The target is CD209 antigen-like protein E, from Cyprinoidei.

Target sequence: MKNWSDSRQFCRDHGADLVIIKSKEKQSRVYSFIKENMGVSVWIGLSDIEIEGNMKWVDNSPLKEGFWLKGEPNDNGGNEDCVLMNTNPDLNNWNDISCSEKGRILCE

Starting nanobody, numbered sequentially along the chain: QVQLQESGGGLVQAGGSLRLSCAASGNTSLIYFMGWYRQAPGKEREFVAGISPFGPRYADSVKGRFTISRDNAKNTVYLQMNSLKPEDTAVYYCAAFVVFSENAYWGQGTQVTVSS

Co-folded model of the target and the binder:
């Protein structure tokens, strides 16, 4: 397991990047994949590392539609937020956490 | 453990077509991404195209000319290369990512040469 930046670097070292989710259709496909094959939370390619409070995808596009856990995003303890997708079946399953936390890699 | 074997390289005239194959063996059920990379003499290896459960991706330099596809029953990915240019000359490598692995698996490479 790696932090967000190291996870991104692994993907980028191989010509890929962390997964991007800009539609409900994509959200459903990524959820199904992690539920069926991993059973754990994964990093997605969304953070506010570049500009605090400004979530951006790894392709530099801004966040438009989010699939947040109820009450998220909320960063009570930090300025650097990276996004995990968990296995909650209602498809509102993103959580913002410190980018220094460790998570599983999913490249695309 | 995954093993990858590329095939389909060769010599072709500019404007022509080739189809590359990458056959995977071993623990192939764990593979979630397969991709093609190329390395020209004196240059760094670069991404060409990849396919995951979430769809295909292409480098800008090959969009519209190359198509990646996957046959899950054969654990094989294909790269259809059309409208080939001398600049496409390189050794083409297949790579795979497996779930929970922090390492990529690589094939031996296949030479593609595009004559003008």
């Amino acid at each position: 397991m790696k932090n967000w930046s190291d996870s991104r670097q692994f993907c980028r070292d191989h010509g890929a990047d962390l997964v991007i989710i800009k539609s409900k259709e994509k959200q459903s496909r990524v959820y199904s994949f992690i539920k069926e094959n991993m059973g754990v939370s994964v990093w997605i390619g969304l953070s506010d590392i570049e500009i605090e409070g400004n979530m951006k995808w790894v392709d530099n596009s801004p966040l438009k539609e989010g699939f947040w856990l109820k009450g998220e995003p909320n960063d009570n303890g930090g300025n650097e937020d990276c996004v995990l997708m968990n296995t909650n079946p209602d498809l509102n399953n993103w959580n913002d956490i410190s980018c220094s936390e460790k998570g599983r890699i999913l490249c695309e | 453990q995954v093993q990858l074997q590329e095939s389909g390289g060769g010599l072709v005239q500019a404007g022509g077509s080739l189809r590359l194959s990458c056959a995977a063996s071993g623990n192939t059920s764990l593979i979630y991404f397969m991709g093609w990379y190329r390395q020209a003499p004196g240059k760094e290896r670069e991404f060409v195209a990849g396919i995951s459960p979430f769809g295909p991706r292409y480098a800008d330099s090959v969009k519209g000319r190359f198509t990646i596809s996957r046959d899950n029953a054969k654990n094989t990915v294909y790269l259809q290369m059309n409208s080939l240019k001398p600049e496409d000359t390189a050794v083409y490598y297949c790579a795979a990512f497996v779930v929970f692995s922090e390492n990529a698996y690589w094939g031996q490479g296949t030479q593609v040469t595009v004559s003008s």

All structures and outcomes here are computed, with each effect inferred by comparing predicted interfaces rather than measured.

Binder residue M34, in CDR1, has no steady contact with the target. What does M34T do?

Prediction: Binding is predicted to improve greatly, and this becomes the working design. T34 makes no steady contact either, but binder F33 and R57 now pack against target A16, and binder S52 against target E108. Threonine may act indirectly, by repositioning nearby side chains.

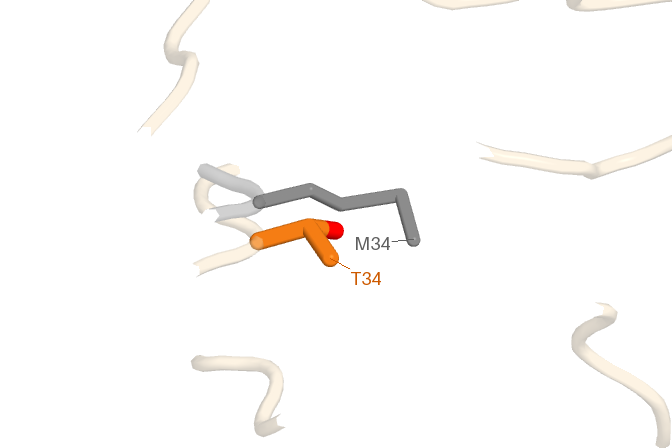
M34T, with the old side chain gray and the new one orange; target residues, blue in close-ups, are too distant to appear. The close-ups each come from a single predicted structure, whose polar contacts are dashed; the text counts only contacts that most of the models share.

The binder's F33, also in CDR1, rests against target A16 and E108. How does F33D fare?

Prediction: It ranks far lower and is dropped. D33 only grazes E108, and although binder R57 gains packing there, binder S52 loses it and binder F97 leaves target F10. Aspartate probably covers too little surface and brings negative charge near an acidic residue.

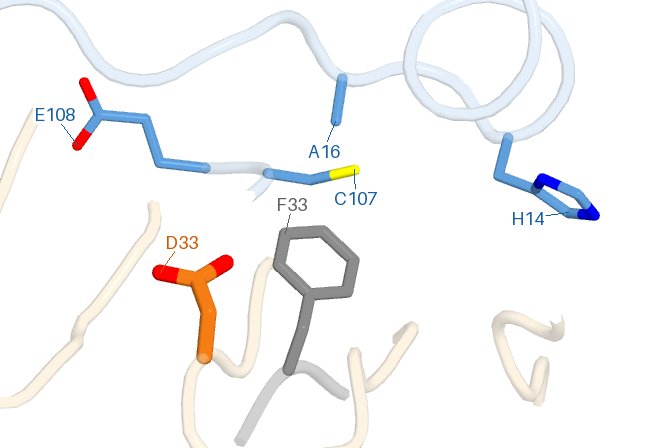
F33D with target H14, A16, C107 and E108.

In CDR2, R57 hydrogen-bonds to the backbone of target G15 and E108 and packs on A16. What follows from R57A?

Prediction: The design is a far poorer predicted binder and is set aside. A57 has no steady target contact, presumably because a methyl group can neither span the gap nor donate hydrogen bonds.

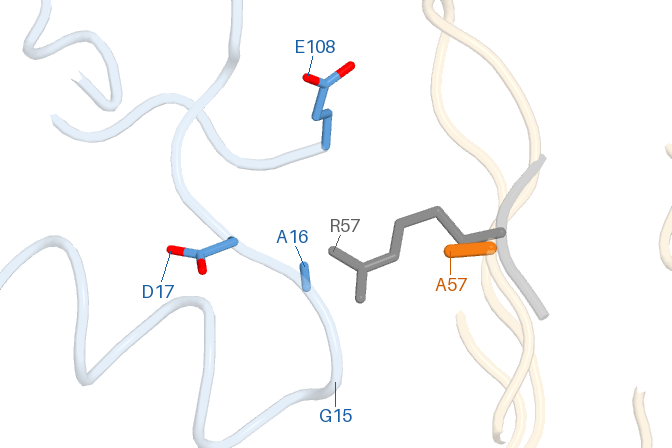
R57A with target G15, A16, D17 and E108.

E102, in CDR3, hydrogen-bonds to the backbone of target M1 and both packs against and forms a salt bridge with K2. What is the effect of E102I?

Prediction: The substitution is predicted to diminish binding sharply, so glutamate stays. I102 still lies against K2, but the salt bridge and hydrogen bond are gone, suggesting that nonpolar contact alone is insufficient here.

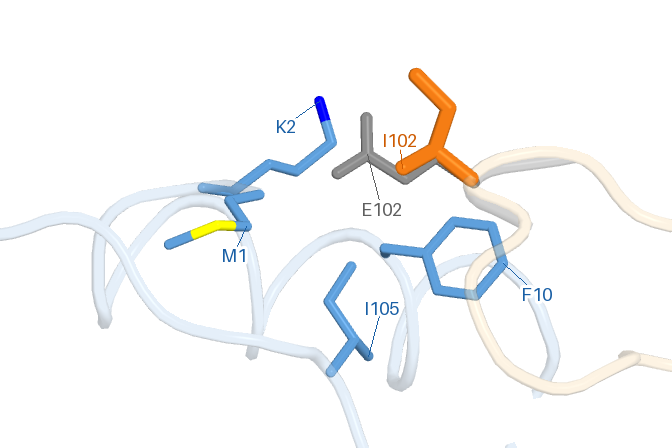
E102I with target M1, K2, F10 and I105.

V99, in CDR3, sits against F33 and M38 of a target helix. How does V99L compare with the working design?

Prediction: It underperforms in silico and is not kept. L99 touches the same residues, but neighboring binder F100 loses target V40. Leucine branches farther from the backbone than valine and may nudge the loop out of place.

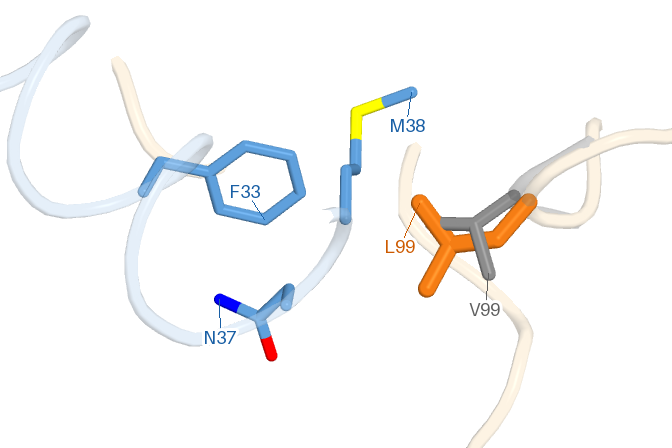
V99L with target F33, N37 and M38.

What if the same valine, against target F33 and M38, undergoes V99I instead?

Prediction: The ranking is essentially unchanged, and valine remains. I99 keeps target F33 but not M38. The backbone of binder P53 gains a hydrogen bond to target R29, while binder S52 and F54 lose their packing on target E108. These shifts may offset each other, and isoleucine's valine-like branching may suit the loop.

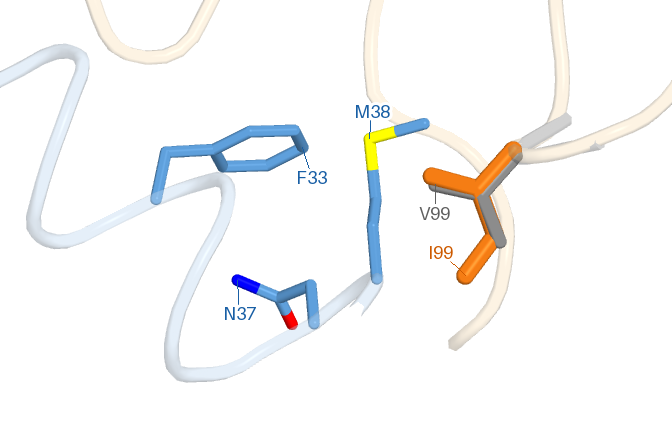
V99I with target F33, N37 and M38.

N103, in CDR3, only brushes target F10. What does N103S do?

Prediction: This design ranks higher and becomes the working design. S103 is just as marginal against F10, while a hydrogen bond appears between the binder's P53 backbone and target R29. That bond also arose with V99I without a net gain, so the contacts do not clearly explain the result.

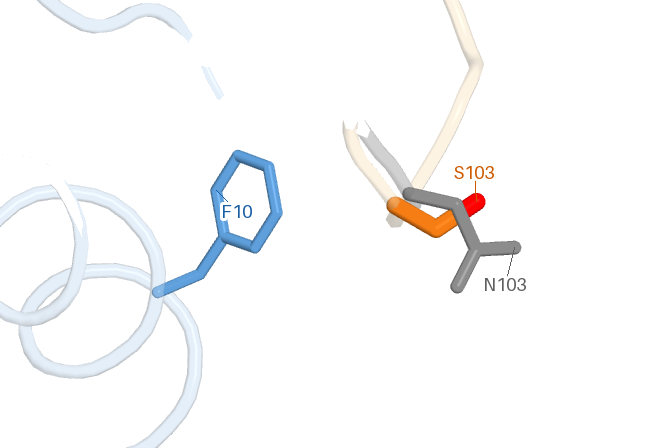
N103S with target F10.

T34, in CDR1, lacks any steady target contact. What happens with the reversion T34M, now that S103 is present?

Prediction: The design is predicted to bind far worse, so threonine is retained. M34 again makes no steady contact. Binder R57 gains a hydrogen bond to the target G15 backbone and binder A104 meets target H14, but binder F33 loses target E108. This supports an indirect role for position 34, perhaps in shaping CDR1.

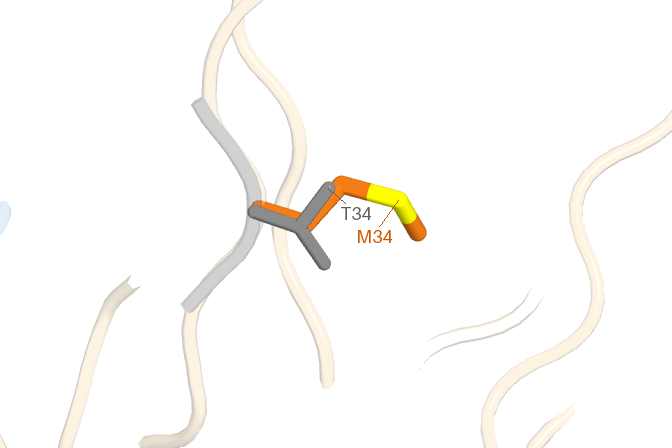
T34M, with no target residue near enough to be drawn.

S52, in CDR2, lies against target E108. How does S52N fare?

Prediction: It underperforms badly in silico and is discarded. N52 still packs on E108, binder R57 gains a hydrogen bond to the target G15 backbone, and binder W106 reaches target H14. However, binder F33 loses target A16 and E108, and the bond from binder P53 to target R29 disappears. The larger side chain may crowd its neighbors.

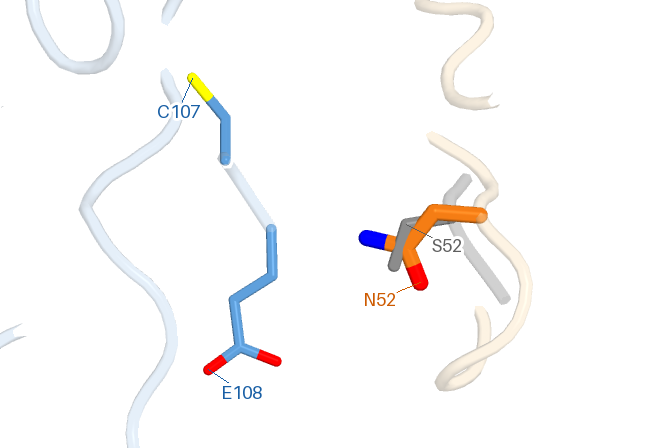
S52N with target C107 and E108.

F54, in CDR2, nestles among target V19, K26, V30, F33, L106 and E108. What comes of F54R?

Prediction: The design ranks far lower and is abandoned. The model cannot place it on the target with confidence, so no new contacts can be assigned. Arginine probably suits this largely hydrophobic pocket poorly, especially with the positive charges of target K26 and R29 nearby.

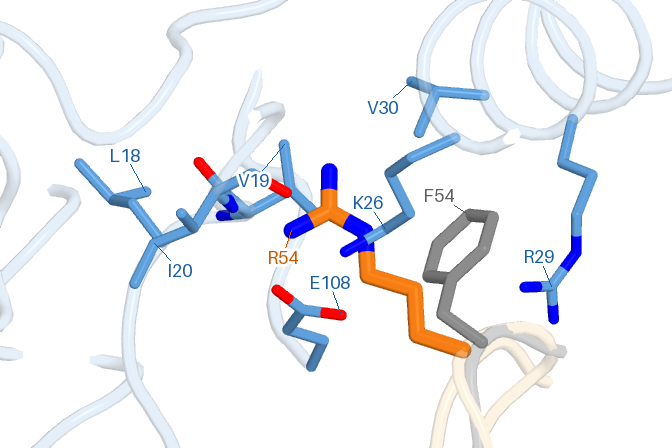
F54R, laid onto the earlier design's pose, with target L18, V19, I20, K26, R29, V30 and E108.

F97, in CDR3, packs against target F10, H14 and C107. What is the effect of F97L?

Prediction: The substitution is predicted to boost binding and joins the working design. L97 keeps all those partners, and binder A104 now touches target H14. Leucine seems to fill the site while letting the loop settle closer than the rigid ring allowed.

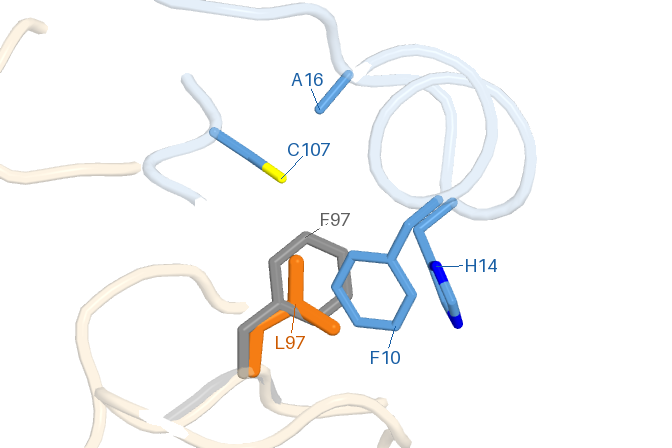
F97L with target F10, H14, A16 and C107.

R57, in CDR2, bonds to the backbone of target G15 and E108 and leans on A16. How does R57K compare?

Prediction: It performs about equally in silico, and arginine stays. K57 keeps only the hydrogen bond to G15, and binder F54 loses contact with target R29. Given the alanine result, a long, positively charged donor that reaches G15 may be what matters most.

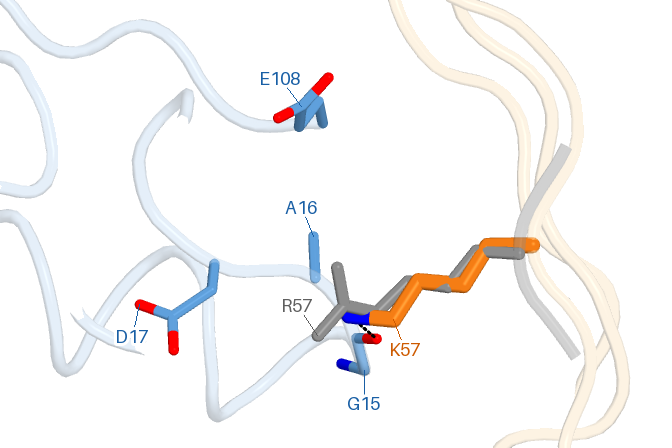
R57K with target G15, A16, D17 and E108.

L97, in CDR3, now occupies the site formed by target F10, H14 and C107. What does L97Y do?

Prediction: The result is a much poorer predicted binder, so leucine remains. Y97 packs on F10 and H14 and hydrogen-bonds to H14, but loses C107. Also lost are binder Y32's hydrogen bond to the target C107 backbone, binder E102's packing on target M1, and binder A104's on target H14. The hydroxyl-bearing ring probably takes too much room, prying its neighbors away.

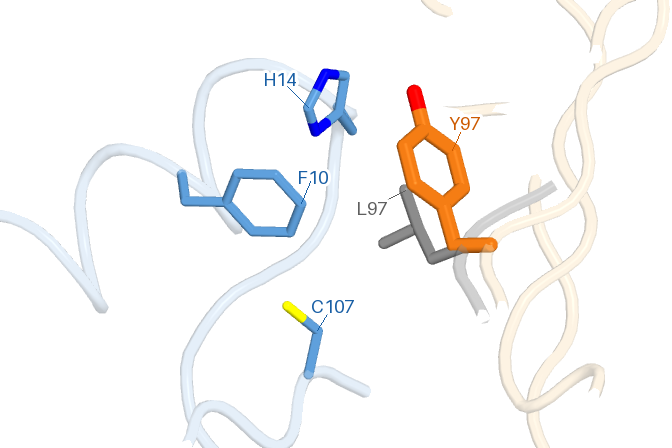
L97Y with target F10, H14 and C107.

And how does L97V fare, replacing that same leucine against target F10, H14 and C107?

Prediction: It ranks lower and is not adopted. V97 reaches only F10, and binder F54 loses target R29. Valine appears too short to span the site, making leucine the best fit among the residues tried.

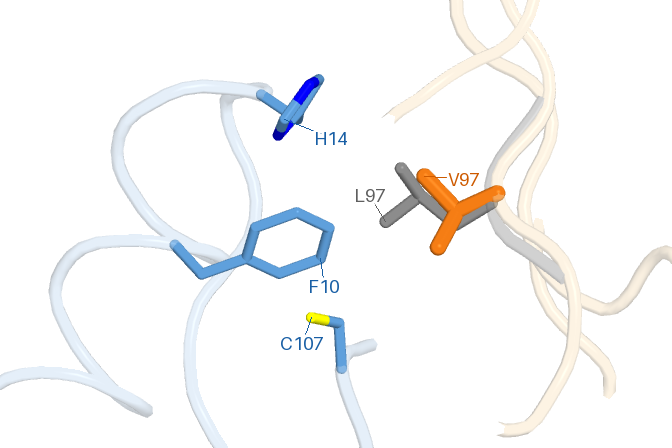
L97V with target F10, H14 and C107.

F100, in CDR3, covers target M38, V40 and R104. What follows from F100V?

Prediction: The design is predicted to bind worse, and phenylalanine is kept. V100 merely grazes R104. This patch probably needs a broad side chain that can reach the nonpolar M38 and V40 while lying along the arginine.

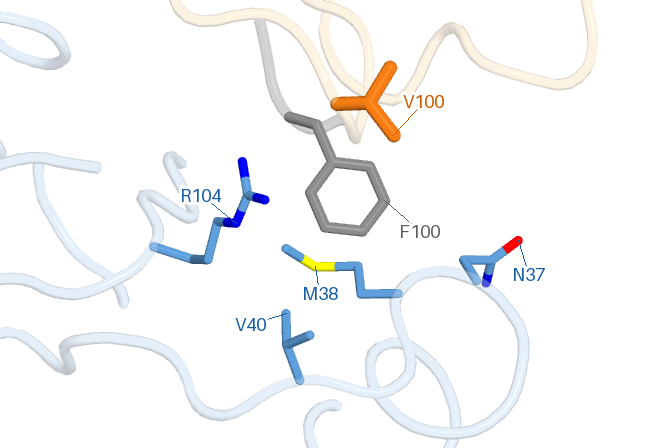
F100V with target N37, M38, V40 and R104.

Y32, in CDR1, packs on target F33, L106 and C107 and hydrogen-bonds to the C107 backbone. What is the effect of Y32S?

Prediction: It underperforms in silico, leaving the working design unchanged. S32 touches only target F33, and binder F54 loses target E108. Serine offers a hydroxyl too, but apparently lacks the reach and packing surface that the ring supplies.

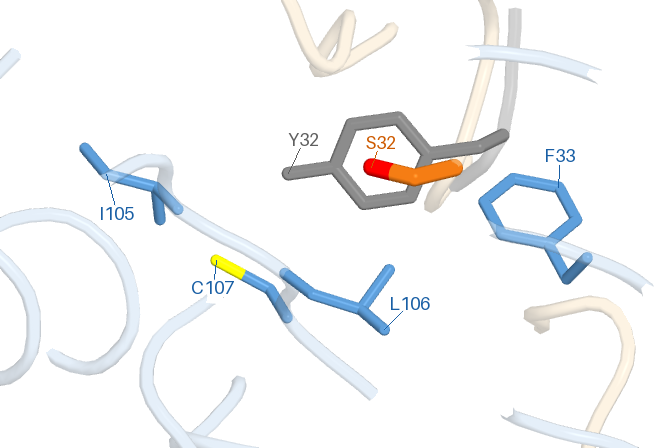
Y32S with target F33, I105, L106 and C107.

In the working design, CDR2 residue S52 makes only glancing contact with target E108. How does S52R fare?

Prediction: The substitution is predicted to diminish binding greatly and is dropped. R52 packs on E108 and forms a salt bridge with it, but the bridge between binder E102 and target K2 is lost. As with asparagine, added bulk may disturb the wider interface, here outweighing a favorable charge pair.

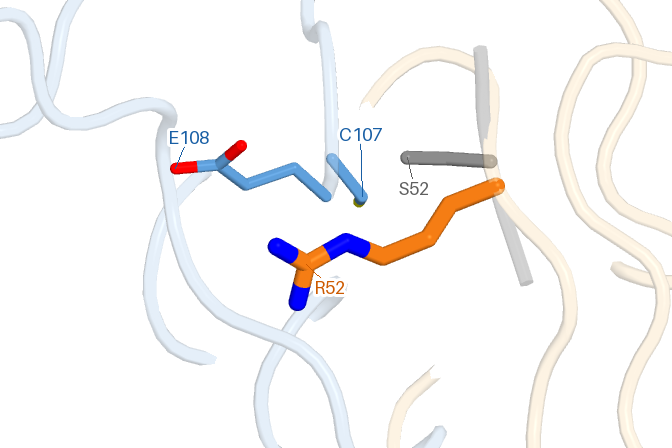
S52R with target C107 and E108.

What happens when that serine, lightly touching target E108, is changed by S52E?

Prediction: This design ranks far lower, so serine stays. E52 has no steady target contact. Binder R57 gains packing on target E108, while binder V99 loses target F33. Repulsion from E108 may contribute, but neutral and positive replacements also fared poorly, which points to size as the shared problem.

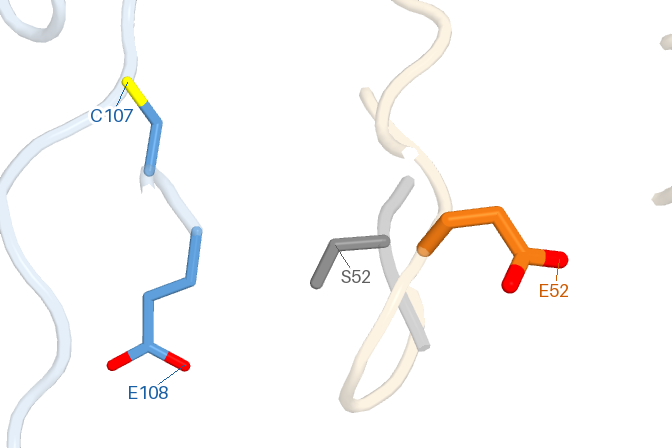
S52E with target C107 and E108.

The best design overall carries M34T, F97L and N103S. It is predicted to bind far better than the starting nanobody, and its interface is modelled with confidence.

Final sequence: QVQLQESGGGLVQAGGSLRLSCAASGNTSLIYFTGWYRQAPGKEREFVAGISPFGPRYADSVKGRFTISRDNAKNTVYLQMNSLKPEDTAVYYCAALVVFSESAYWGQGTQVTVSS

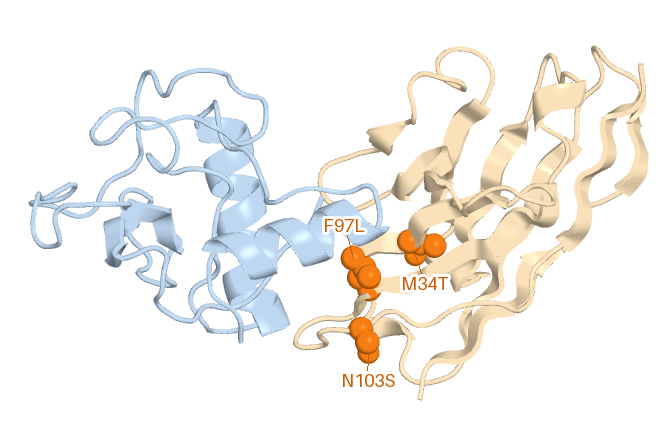
The final complex, with the target pale blue, the binder pale orange and side chains that differ from the start as orange spheres.

Against this target, the predictions favor aromatic binder residues at the main packing sites: F54 in the pocket around target V19, V30 and L106, Y32 against target L106 and C107, F33 over target A16 and E108, and F100 across target M38, V40 and R104. They prefer a medium-sized leucine at binder position 97, against target F10, H14 and C107, and valine or isoleucine at 99, beside target F33.

For polar contacts, they favor arginine or lysine at binder position 57, reaching the target G15 backbone, and glutamate at 102, pairing with target K2. Positions with little or no direct contact matter too, with threonine preferred at 34 and serine at 52 and 103. The predictions disfavor charge at binder positions 33 and 54, shrinking the aromatics, removing the polar groups at 57 or 102, and adding bulk at 52 or 97, even where it brings a new salt bridge or hydrogen bond.